# A nanobody on the sulfur-carrier protein TusA of *Corynebacterium renale*

The target was tRNA 2-thiouridine synthesizing protein A (TusA) from *Corynebacterium renale*, a member of a family of small proteins that carry sulfur for tRNA modification. The sequence used may be one domain of it.

Target sequence: MHHDGVDKQPVTPPKFHYEWLGGELSCGELLLKLKGVMEENLQPGQIIKMVTGDPGAFIDVPAWCGLTGHELMLRDGHDYYIRFLPHTKGA

The binder was a nanobody, a single antibody domain that reaches its target mainly through three loops, CDR1 to CDR3. Residues are numbered sequentially along each chain, not by an antibody scheme.

Starting binder sequence: QVQLQESGGGLVQAGGSLRLSCAASGRTSSIAAMGWFRQAPGKEREFVATIAWLSGSTYYTDSVKGRFTISRDNAKNTVYLQMNSLKPDDTAVYYCAAAEGYRPGTFRESKIDYWGQGTQVTVSS

Predicted structure:
């Protein structure tokens, strides 16, 4: 059991400003490309929907958001909704 | 690593209809959106229509709204452009385009990752 039962809204994902498909990328390459995509395409506070089938993303994306200061708003299956917050931590 | 193949272009009388197809092949799992641009003689290439691959949301340039319909067949990795009520001003080379990222409501030429070779549409008056 884990602490994910409160305030879950699986049928109403956040509105997003950019959608990006990671395709066959995984691990560090996925996150490096994600970083570049966010920096090129988003203003601070805007949300990317990143779609990835990489099974490691379930662990890697939340950890990466913690390190960078970006906000993981929702994970819904293969869909990761991330708020771009480049000025809050080591952005 | 993605190839796009258009078909369905040709000569048609004003008021007529034409359906373009664009089949994507290769590493298509990274395609977030597909769509169409067109280029008339002596003009810049311009956006026509786009469809978000996963959601099916569509967006059109104003001059084609109500006349053109973009649709998709995800199983065939194919998009279609149904063009009705064609006008001579619609005469152009139509290019299929695909992008790995998608901003709802826009499909900018500078963000296109893959282009087809184009198919000629000529609308006679």
């Amino acid at each position: 059991m884990h602490h994910d039962g409160v305030d879950k809204q699986p049928v109403t994902p956040p509105k997003f400003h950019y959608e990006w498909l990671g395709g066959e990328l995984s691990c560090g390459e996925l996150l490096l490309k994600l970083k570049g995509v966010m920096e090129e395409n988003l203003q601070p506070g805007q949300i990317i929907k990143m779609v990835t089938g990489d099974p490691g993303a379930f662990i890697d994306v939340p950890a990466w958001c913690g390190l960078t200061g970006h906000e993981l708003m929702l994970r819904d299956g293969h869909d990761y909704y991330i708020r771009f917050l480049p000025h809050t931590k080591g952005a | 690593q993605v190839q796009l193949q258009e078909s369905g272009g040709g000569l048609v009388q004003a008021g007529g209809s034409l359906r373009l197809s664009c089949a994507a092949s290769g590493r298509t799992s990274s395609i977030a959106a597909m769509g169409w641009f067109r280029q008339a003689p002596g003009k810049e290439r311009e956006f026509v229509a786009t469809i978000a691959w996963l959601s099916g949301s569509t967006y059109y340039t104003d001059s084609v709204k109500g006349r053109f319909t973009i649709s998709r067949d995800n199983a065939k990795n194919t998009v279609y452009l149904q063009m009705n009520s064609l006008k001579p001003d619609d005469t152009a080379v139509y290019y299929c385009a695909a992008a790995e990222g998608y901003r709802p409501g826009t499909f900018r030429e500078s963000k296109i990752d893959y282009w087809g070779q184009g198919t000629q549409v000529t609308v006679s008056s």

The structures and the binding outcomes described here were all computed, not measured.

The site centered on a target strand running from Tyr18 to Leu21, flanked by Phe16, His17, Gly23 and Glu24, with Glu40, Asn41 and Leu42 nearby and Gln46 and Val51 on neighboring strands. It offered greasy and aromatic surface, exposed backbone, and several acidic side chains.

In the starting model, CDR3 made most of the contacts. Binder Glu100 and Tyr102 made backbone-to-backbone hydrogen bonds with target Leu21 and Glu19. Binder Arg103 lay against Tyr18 and used its side chain to hydrogen-bond the backbone of Asn41, Pro104 sat on Phe16, and Lys111 hydrogen-bonded Asn41. From CDR2, Leu54 covered Leu21 and Val51; from CDR1, Arg27 formed a salt bridge with Glu24.

Each mutant below carried one edit and was compared with the template, meaning the best design up to that point.

## 1. Mutant P104F

The edit replaced CDR3 Pro104 with phenylalanine. Once P104F was made, binding was expected to fall far below that of the template, so proline stayed. Pro104 had rested against target Phe16. The model could not place Phe104 with confidence, so no replacement contact can be described. A likely reason is size: the larger ring may not fit where the compact proline did.

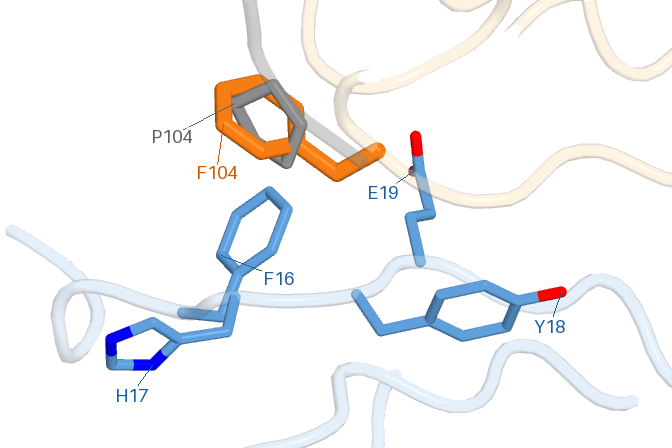
Close-up of P104F, with the old side chain in gray, the new one in orange and target residues Phe16, His17, Tyr18 and Glu19 in blue. Dashes in these pictures mark polar contacts in a single prediction; the text follows the consensus of the predictions, so the two can differ.

## 2. Mutant E100H

Here CDR3 Glu100 became histidine. Our model suggested that E100H enhances recognition of the target, and the edit was carried into the template. The listed contact did not change: residue 100 kept its backbone-to-backbone hydrogen bond with target Leu21. The contacts therefore do not explain the predicted gain. One inference is that removing a negative charge helped beside a surface that carries Glu19 and Glu24.

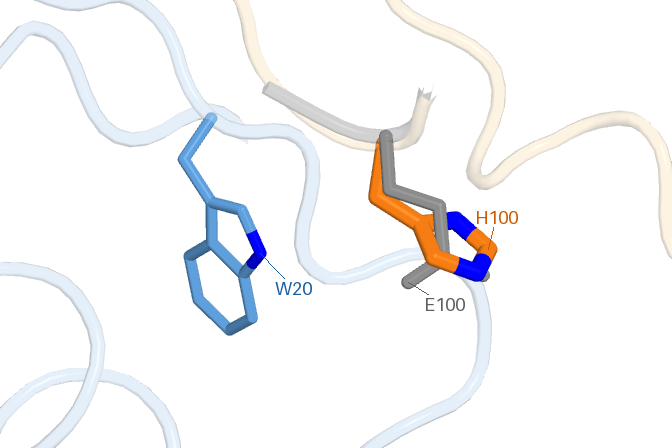
Close-up of E100H, with target residue Trp20 drawn.

## 3. Mutant Y102L

This edit exchanged CDR3 Tyr102 for leucine. On this binder, Y102L was predicted to bind the target much more loosely, and tyrosine was kept. In the template, Tyr102 did three things with target Glu19: it paired backbone to backbone, made a further hydrogen bond, and lay against the residue. Leu102 retained only the backbone pairing, and the modelled pose shifted. Leucine has no polar group on its side chain, which probably accounts for part of the loss.

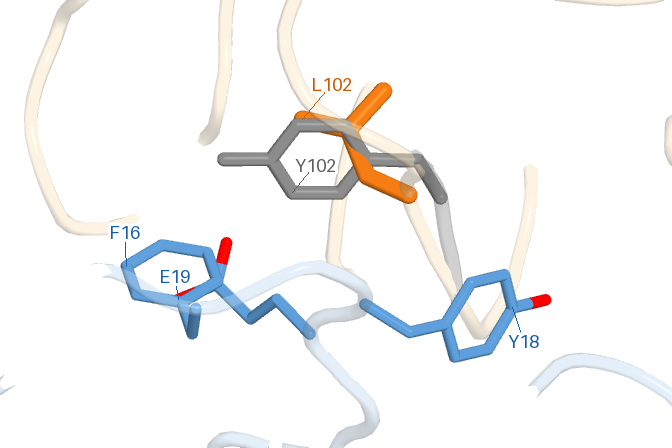
Close-up of Y102L, with target residues Phe16, Tyr18 and Glu19 drawn.

## 4. Mutant H100I

Residue 100 was edited again, this time from the newly adopted histidine to isoleucine. Set against the template, H100I came out as much worse in the prediction, and His100 remained. The histidine had held the backbone hydrogen bond with target Leu21; the position of Ile100 could not be modelled reliably. Isoleucine is uncharged too, so lacking a negative charge is evidently not enough here. The polar character of histidine may also matter.

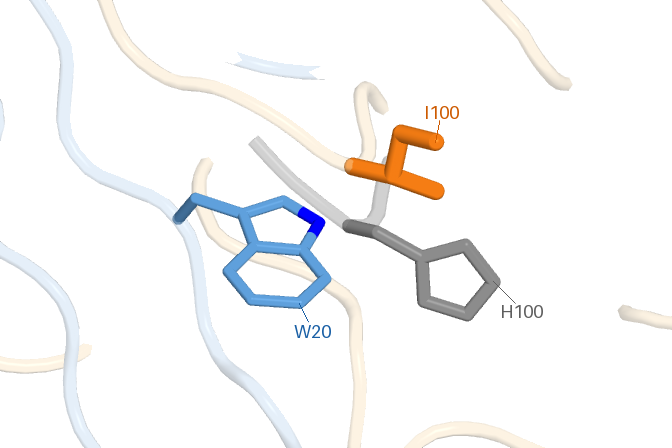
Close-up of H100I, with target residue Trp20 drawn.

## 5. Mutant Y102V

Tyr102 was next replaced by valine. With Y102V in place, binding was expected to decrease relative to the template, which was left unchanged. Val102 preserved the backbone pairing with target Glu19 but gave up the additional hydrogen bond and the packing against that residue. As with leucine, a small greasy side chain probably cannot stand in for one that is both aromatic and polar.

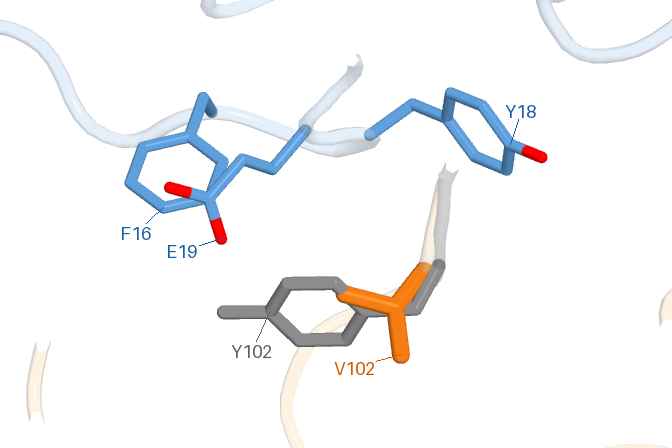
Close-up of Y102V, with target residues Phe16, Tyr18 and Glu19 drawn.

## 6. Mutant G101A

The edit added a single methyl group, turning CDR3 Gly101 into alanine. Our model suggested that G101A strongly hinders recognition of the target, and glycine was retained. Gly101 had made only slight contact with target Tyr18, Glu19 and Trp20. No trustworthy placement emerged for Ala101. The likeliest reading is that this stretch of loop lies so close to the target strand that even a methyl group is unwelcome.

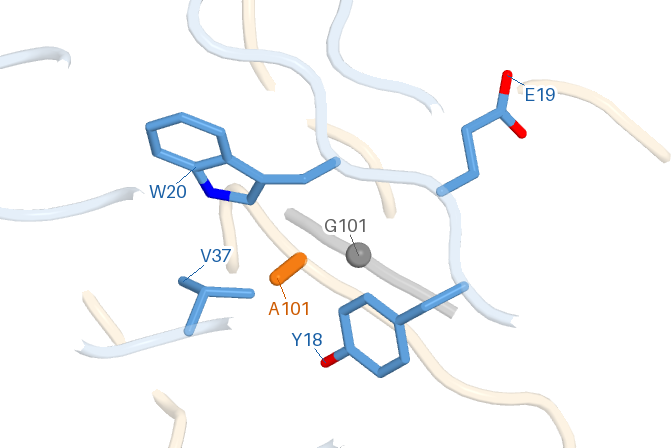
Close-up of G101A, with target residues Tyr18, Glu19, Trp20 and Val37 drawn.

## 7. Mutant I31L

In CDR1, Ile31 was changed to leucine, a side chain of the same size but different branching. On this binder, I31L was predicted to bind the target more loosely, and isoleucine stayed. Both residues only grazed target Leu21, so the contacts offer no explanation for the difference.

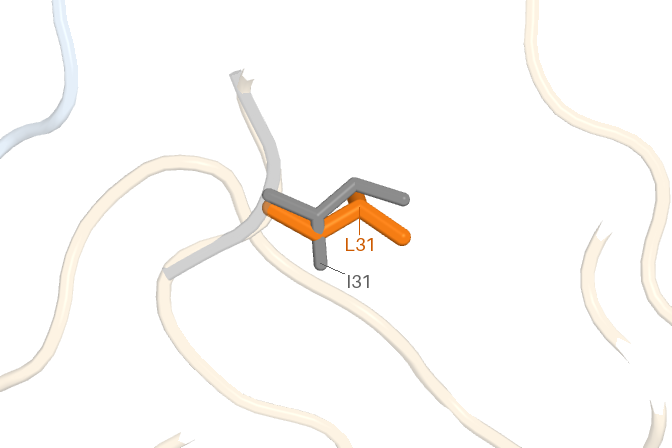
Close-up of I31L; no target residue is close enough to be drawn.

## 8. Mutant L54G

This edit cut CDR2 Leu54 back to glycine. Compared with the template, L54G was much worse in the prediction, and leucine was kept. Leu54 had covered target Leu21 and Val51, whereas Gly54 had no lasting contact with the target. The natural inference is that the greasy patch formed by those two target residues lost its partner.

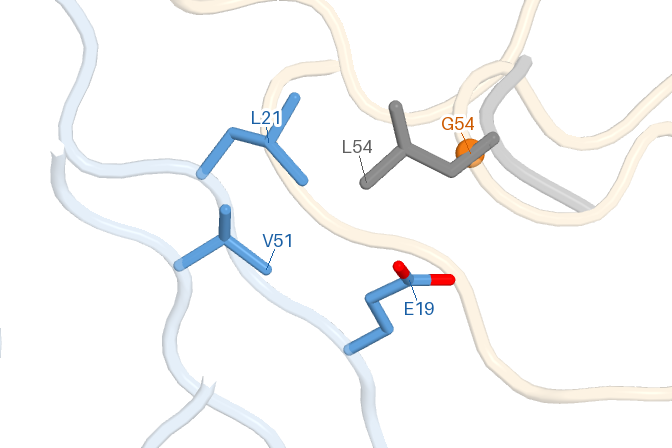
Close-up of L54G, with target residues Glu19, Leu21 and Val51 drawn.

## 9. Mutant P104W

Pro104 was edited once more, now to tryptophan. With P104W, binding was expected to drop far below the template, so the proline remained. It had been resting on target Phe16, and the model gave no dependable position for Trp104. Like phenylalanine, tryptophan is aromatic and much larger than proline, which again points to limited room.

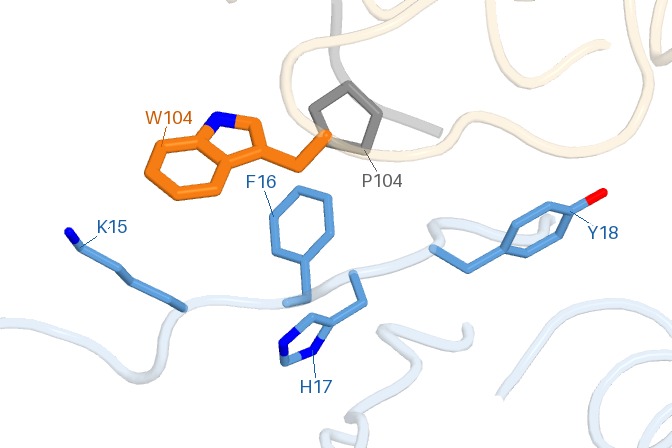
Close-up of P104W, with target residues Lys15, Phe16, His17 and Tyr18 drawn.

## 10. Mutant S30G

In CDR1, Ser30 was replaced by glycine. Our model suggested that S30G enhances recognition of the target, and the edit joined E100H in the template. Both serine and glycine touched target Leu21 and Gly23 only lightly. Nothing in those contacts accounts for the predicted improvement.

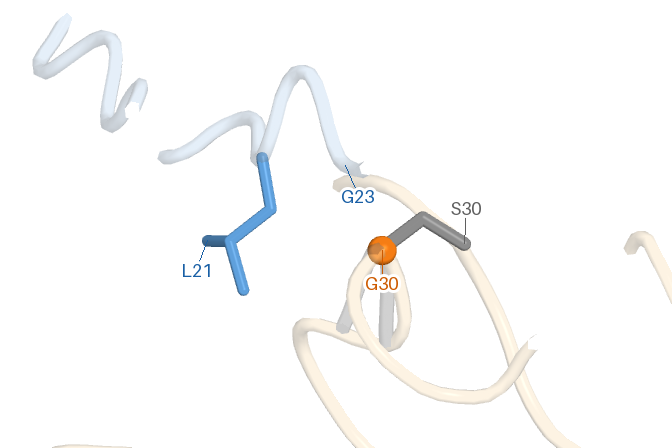
Close-up of S30G, with target residues Leu21 and Gly23 drawn.

## 11. Mutant I31L

The leucine edit at position 31 was made again, now with Gly30 beside it. On this binder, I31L was once more predicted to bind the target more loosely, and Ile31 stayed. Its own light touch on target Leu21 was unaltered. Elsewhere, however, binder Ser29 lost a hydrogen bond to Glu24, and Tyr102 lost both its additional hydrogen bond to Glu19 and its packing there. Those losses fit the predicted decline, though why this edit should cause them is unclear.

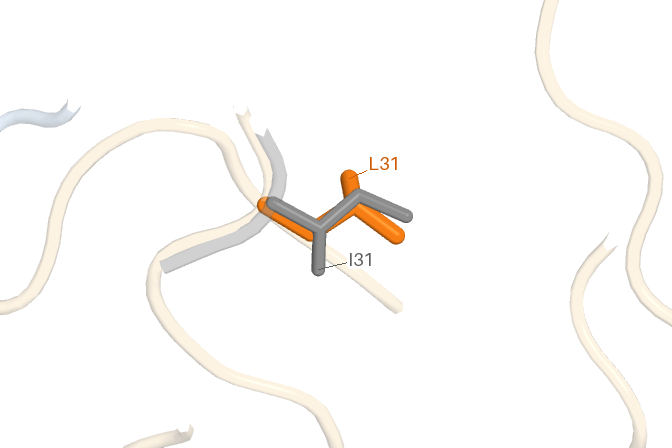
Close-up of I31L in the later template; no target residue is close enough to be drawn.

## 12. Mutant Y102D

Tyr102 was exchanged for aspartate. Against the template, Y102D was much worse in the prediction, and the tyrosine was retained. Tyr102 had paired with, hydrogen-bonded and packed against target Glu19; Asp102 could not be positioned with confidence. Charge offers a plausible reason, since aspartate would bring a negative group toward a glutamate.

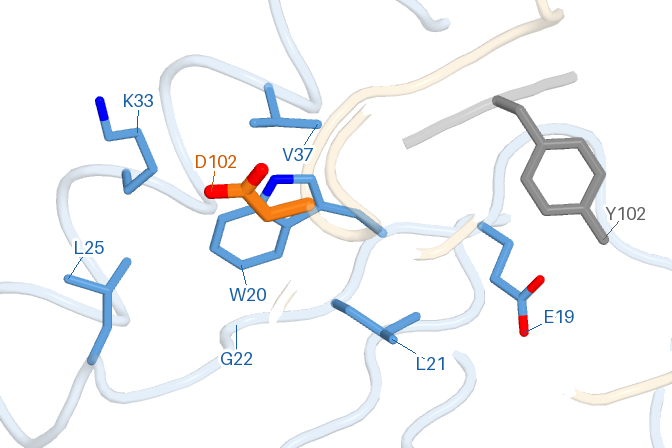
Close-up of Y102D, with the variant laid onto the earlier design's pose and target residues including Glu19, Trp20, Leu21 and Lys33 drawn.

## 13. Mutant G101Y

Gly101 was replaced by tyrosine, a far larger change than alanine. With G101Y, binding was expected to fall far below that of the template, and glycine was kept. Gly101 had skimmed target Tyr18, Glu19 and Trp20, while Tyr101 found no well-defined place in the model. As with alanine, the simplest inference is a shortage of space.

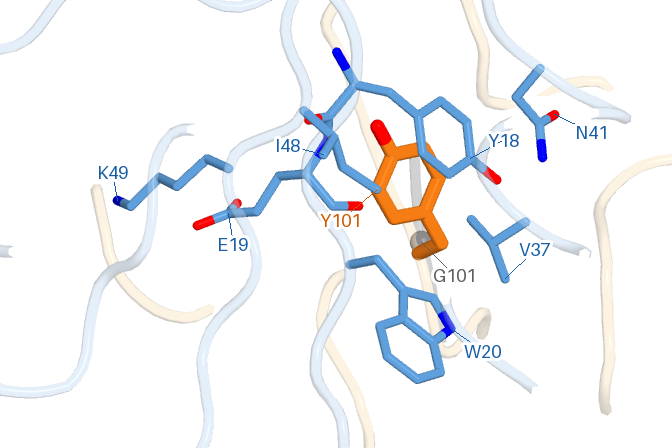
Close-up of G101Y, with the variant laid onto the earlier design's pose and target residues including Tyr18, Glu19, Trp20 and Asn41 drawn.

## 14. Mutant Y102L

Leucine was tried again at position 102, this time with Gly30 in the template. Our model suggested that Y102L hinders recognition of the target, so Tyr102 stayed. The backbone pairing with target Glu19 survived, but the further hydrogen bond and the packing disappeared. The predicted penalty was smaller than for the same edit before S30G, and no pose shift accompanied it this time.

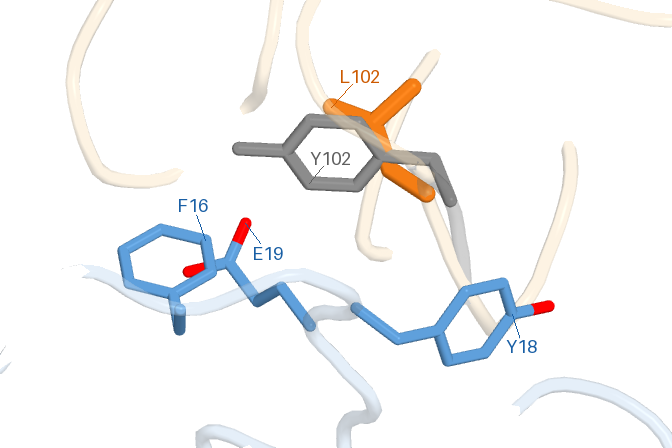
Close-up of Y102L in the later template, with target residues Phe16, Tyr18 and Glu19 drawn.

## 15. Mutant Y102N

The edit put asparagine in place of Tyr102. On this binder, Y102N was predicted to bind the target much more loosely, and the template did not change. Asn102 kept the backbone pairing with target Glu19 and lost the other two interactions. Asparagine is polar but small and not aromatic, so polarity alone probably does not replace tyrosine.

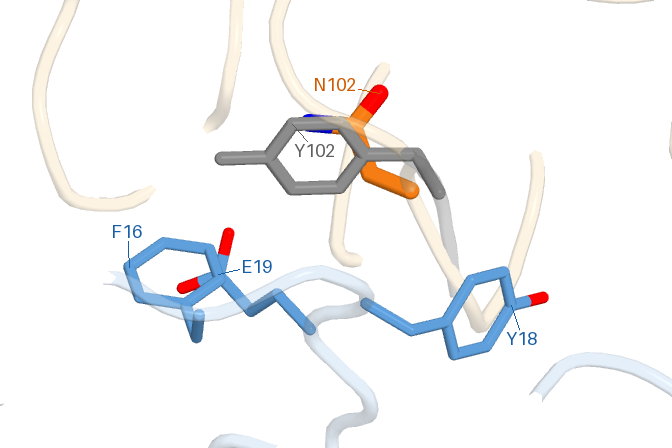
Close-up of Y102N, with target residues Phe16, Tyr18 and Glu19 drawn.

## 16. Mutant E109A

Near the end of CDR3, Glu109 was changed to alanine. Compared with the template, E109A was better in the prediction, and the edit was carried forward. Neither side chain had a steady contact with the target, so contacts do not explain the result. Removing a negative charge near an acidic surface may have helped, but that is only an inference.

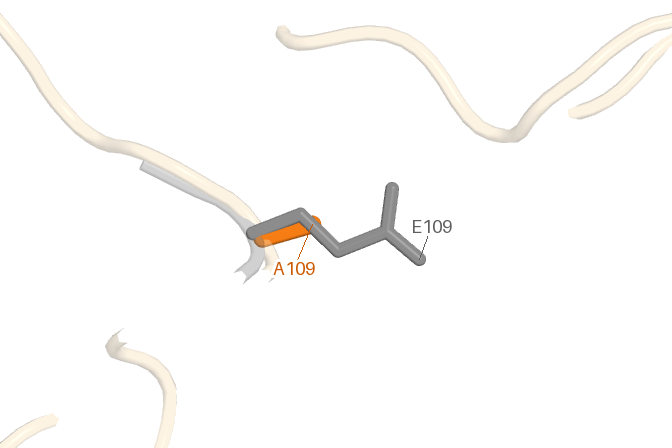
Close-up of E109A; no target residue is close enough to be drawn.

## The final design

The best design carried E100H/S30G/E109A and was predicted to bind far better than the starting nanobody.

Final binder sequence: QVQLQESGGGLVQAGGSLRLSCAASGRTSGIAAMGWFRQAPGKEREFVATIAWLSGSTYYTDSVKGRFTISRDNAKNTVYLQMNSLKPDDTAVYYCAAAHGYRPGTFRASKIDYWGQGTQVTVSS

Its interface was modelled with confidence. His100 and Tyr102 kept their backbone pairings with target Leu21 and Glu19, and Tyr102 also hydrogen-bonded and packed against Glu19. The backbone of Gly101 hydrogen-bonded Tyr18. The Arg103 side chain reached the backbone of His17 and Asn41, Pro104 covered Phe16 and His17, and Lys111 hydrogen-bonded Asn41. Leu54 still covered Leu21 and Val51, Ala32 also touched Leu21, and Arg27 lay against Glu24.

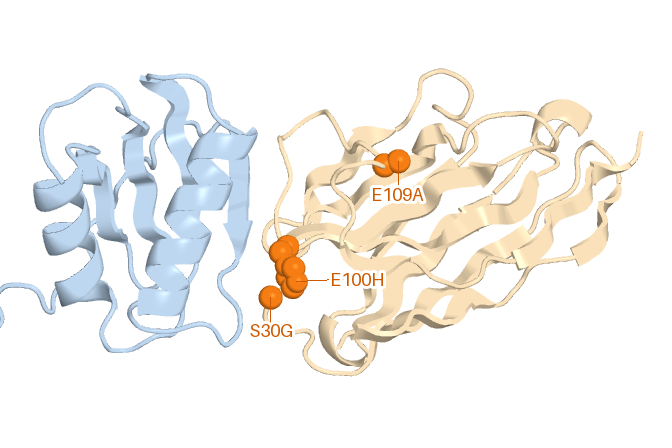
The whole final complex, with the target in pale blue, the binder in pale orange and the side chains that differ from the start shown as orange spheres.

## What this target wants from a binder

The predictions favor a CDR3 that lies along the target strand from Tyr18 to Leu21. Position 102 carries much of the interface and favors tyrosine, which is both aromatic and polar: leucine, valine, asparagine and aspartate were all predicted to be weaker. Its neighbor, 101, favors glycine, since both alanine and tyrosine were strongly disfavored. Position 104 favors compact proline over phenylalanine or tryptophan.

At position 100, histidine was favored over both glutamate and isoleucine. Position 54 favors leucine facing Leu21 and Val51, although glycine was the only alternative tried. In CDR1, glycine at 30 and isoleucine at 31 were preferred, for reasons the contacts leave open.

Arg27, Arg103 and Lys111 suit a surface with acidic side chains and exposed backbone, but none was varied, so their importance is untested. What the predictions advise against is bulk at 101 and 104, loss of the tyrosine at 102, and loss of the greasy side chain at 54. They also favored replacing the acids at 100 and 109, though whether charge was the cause remains uncertain.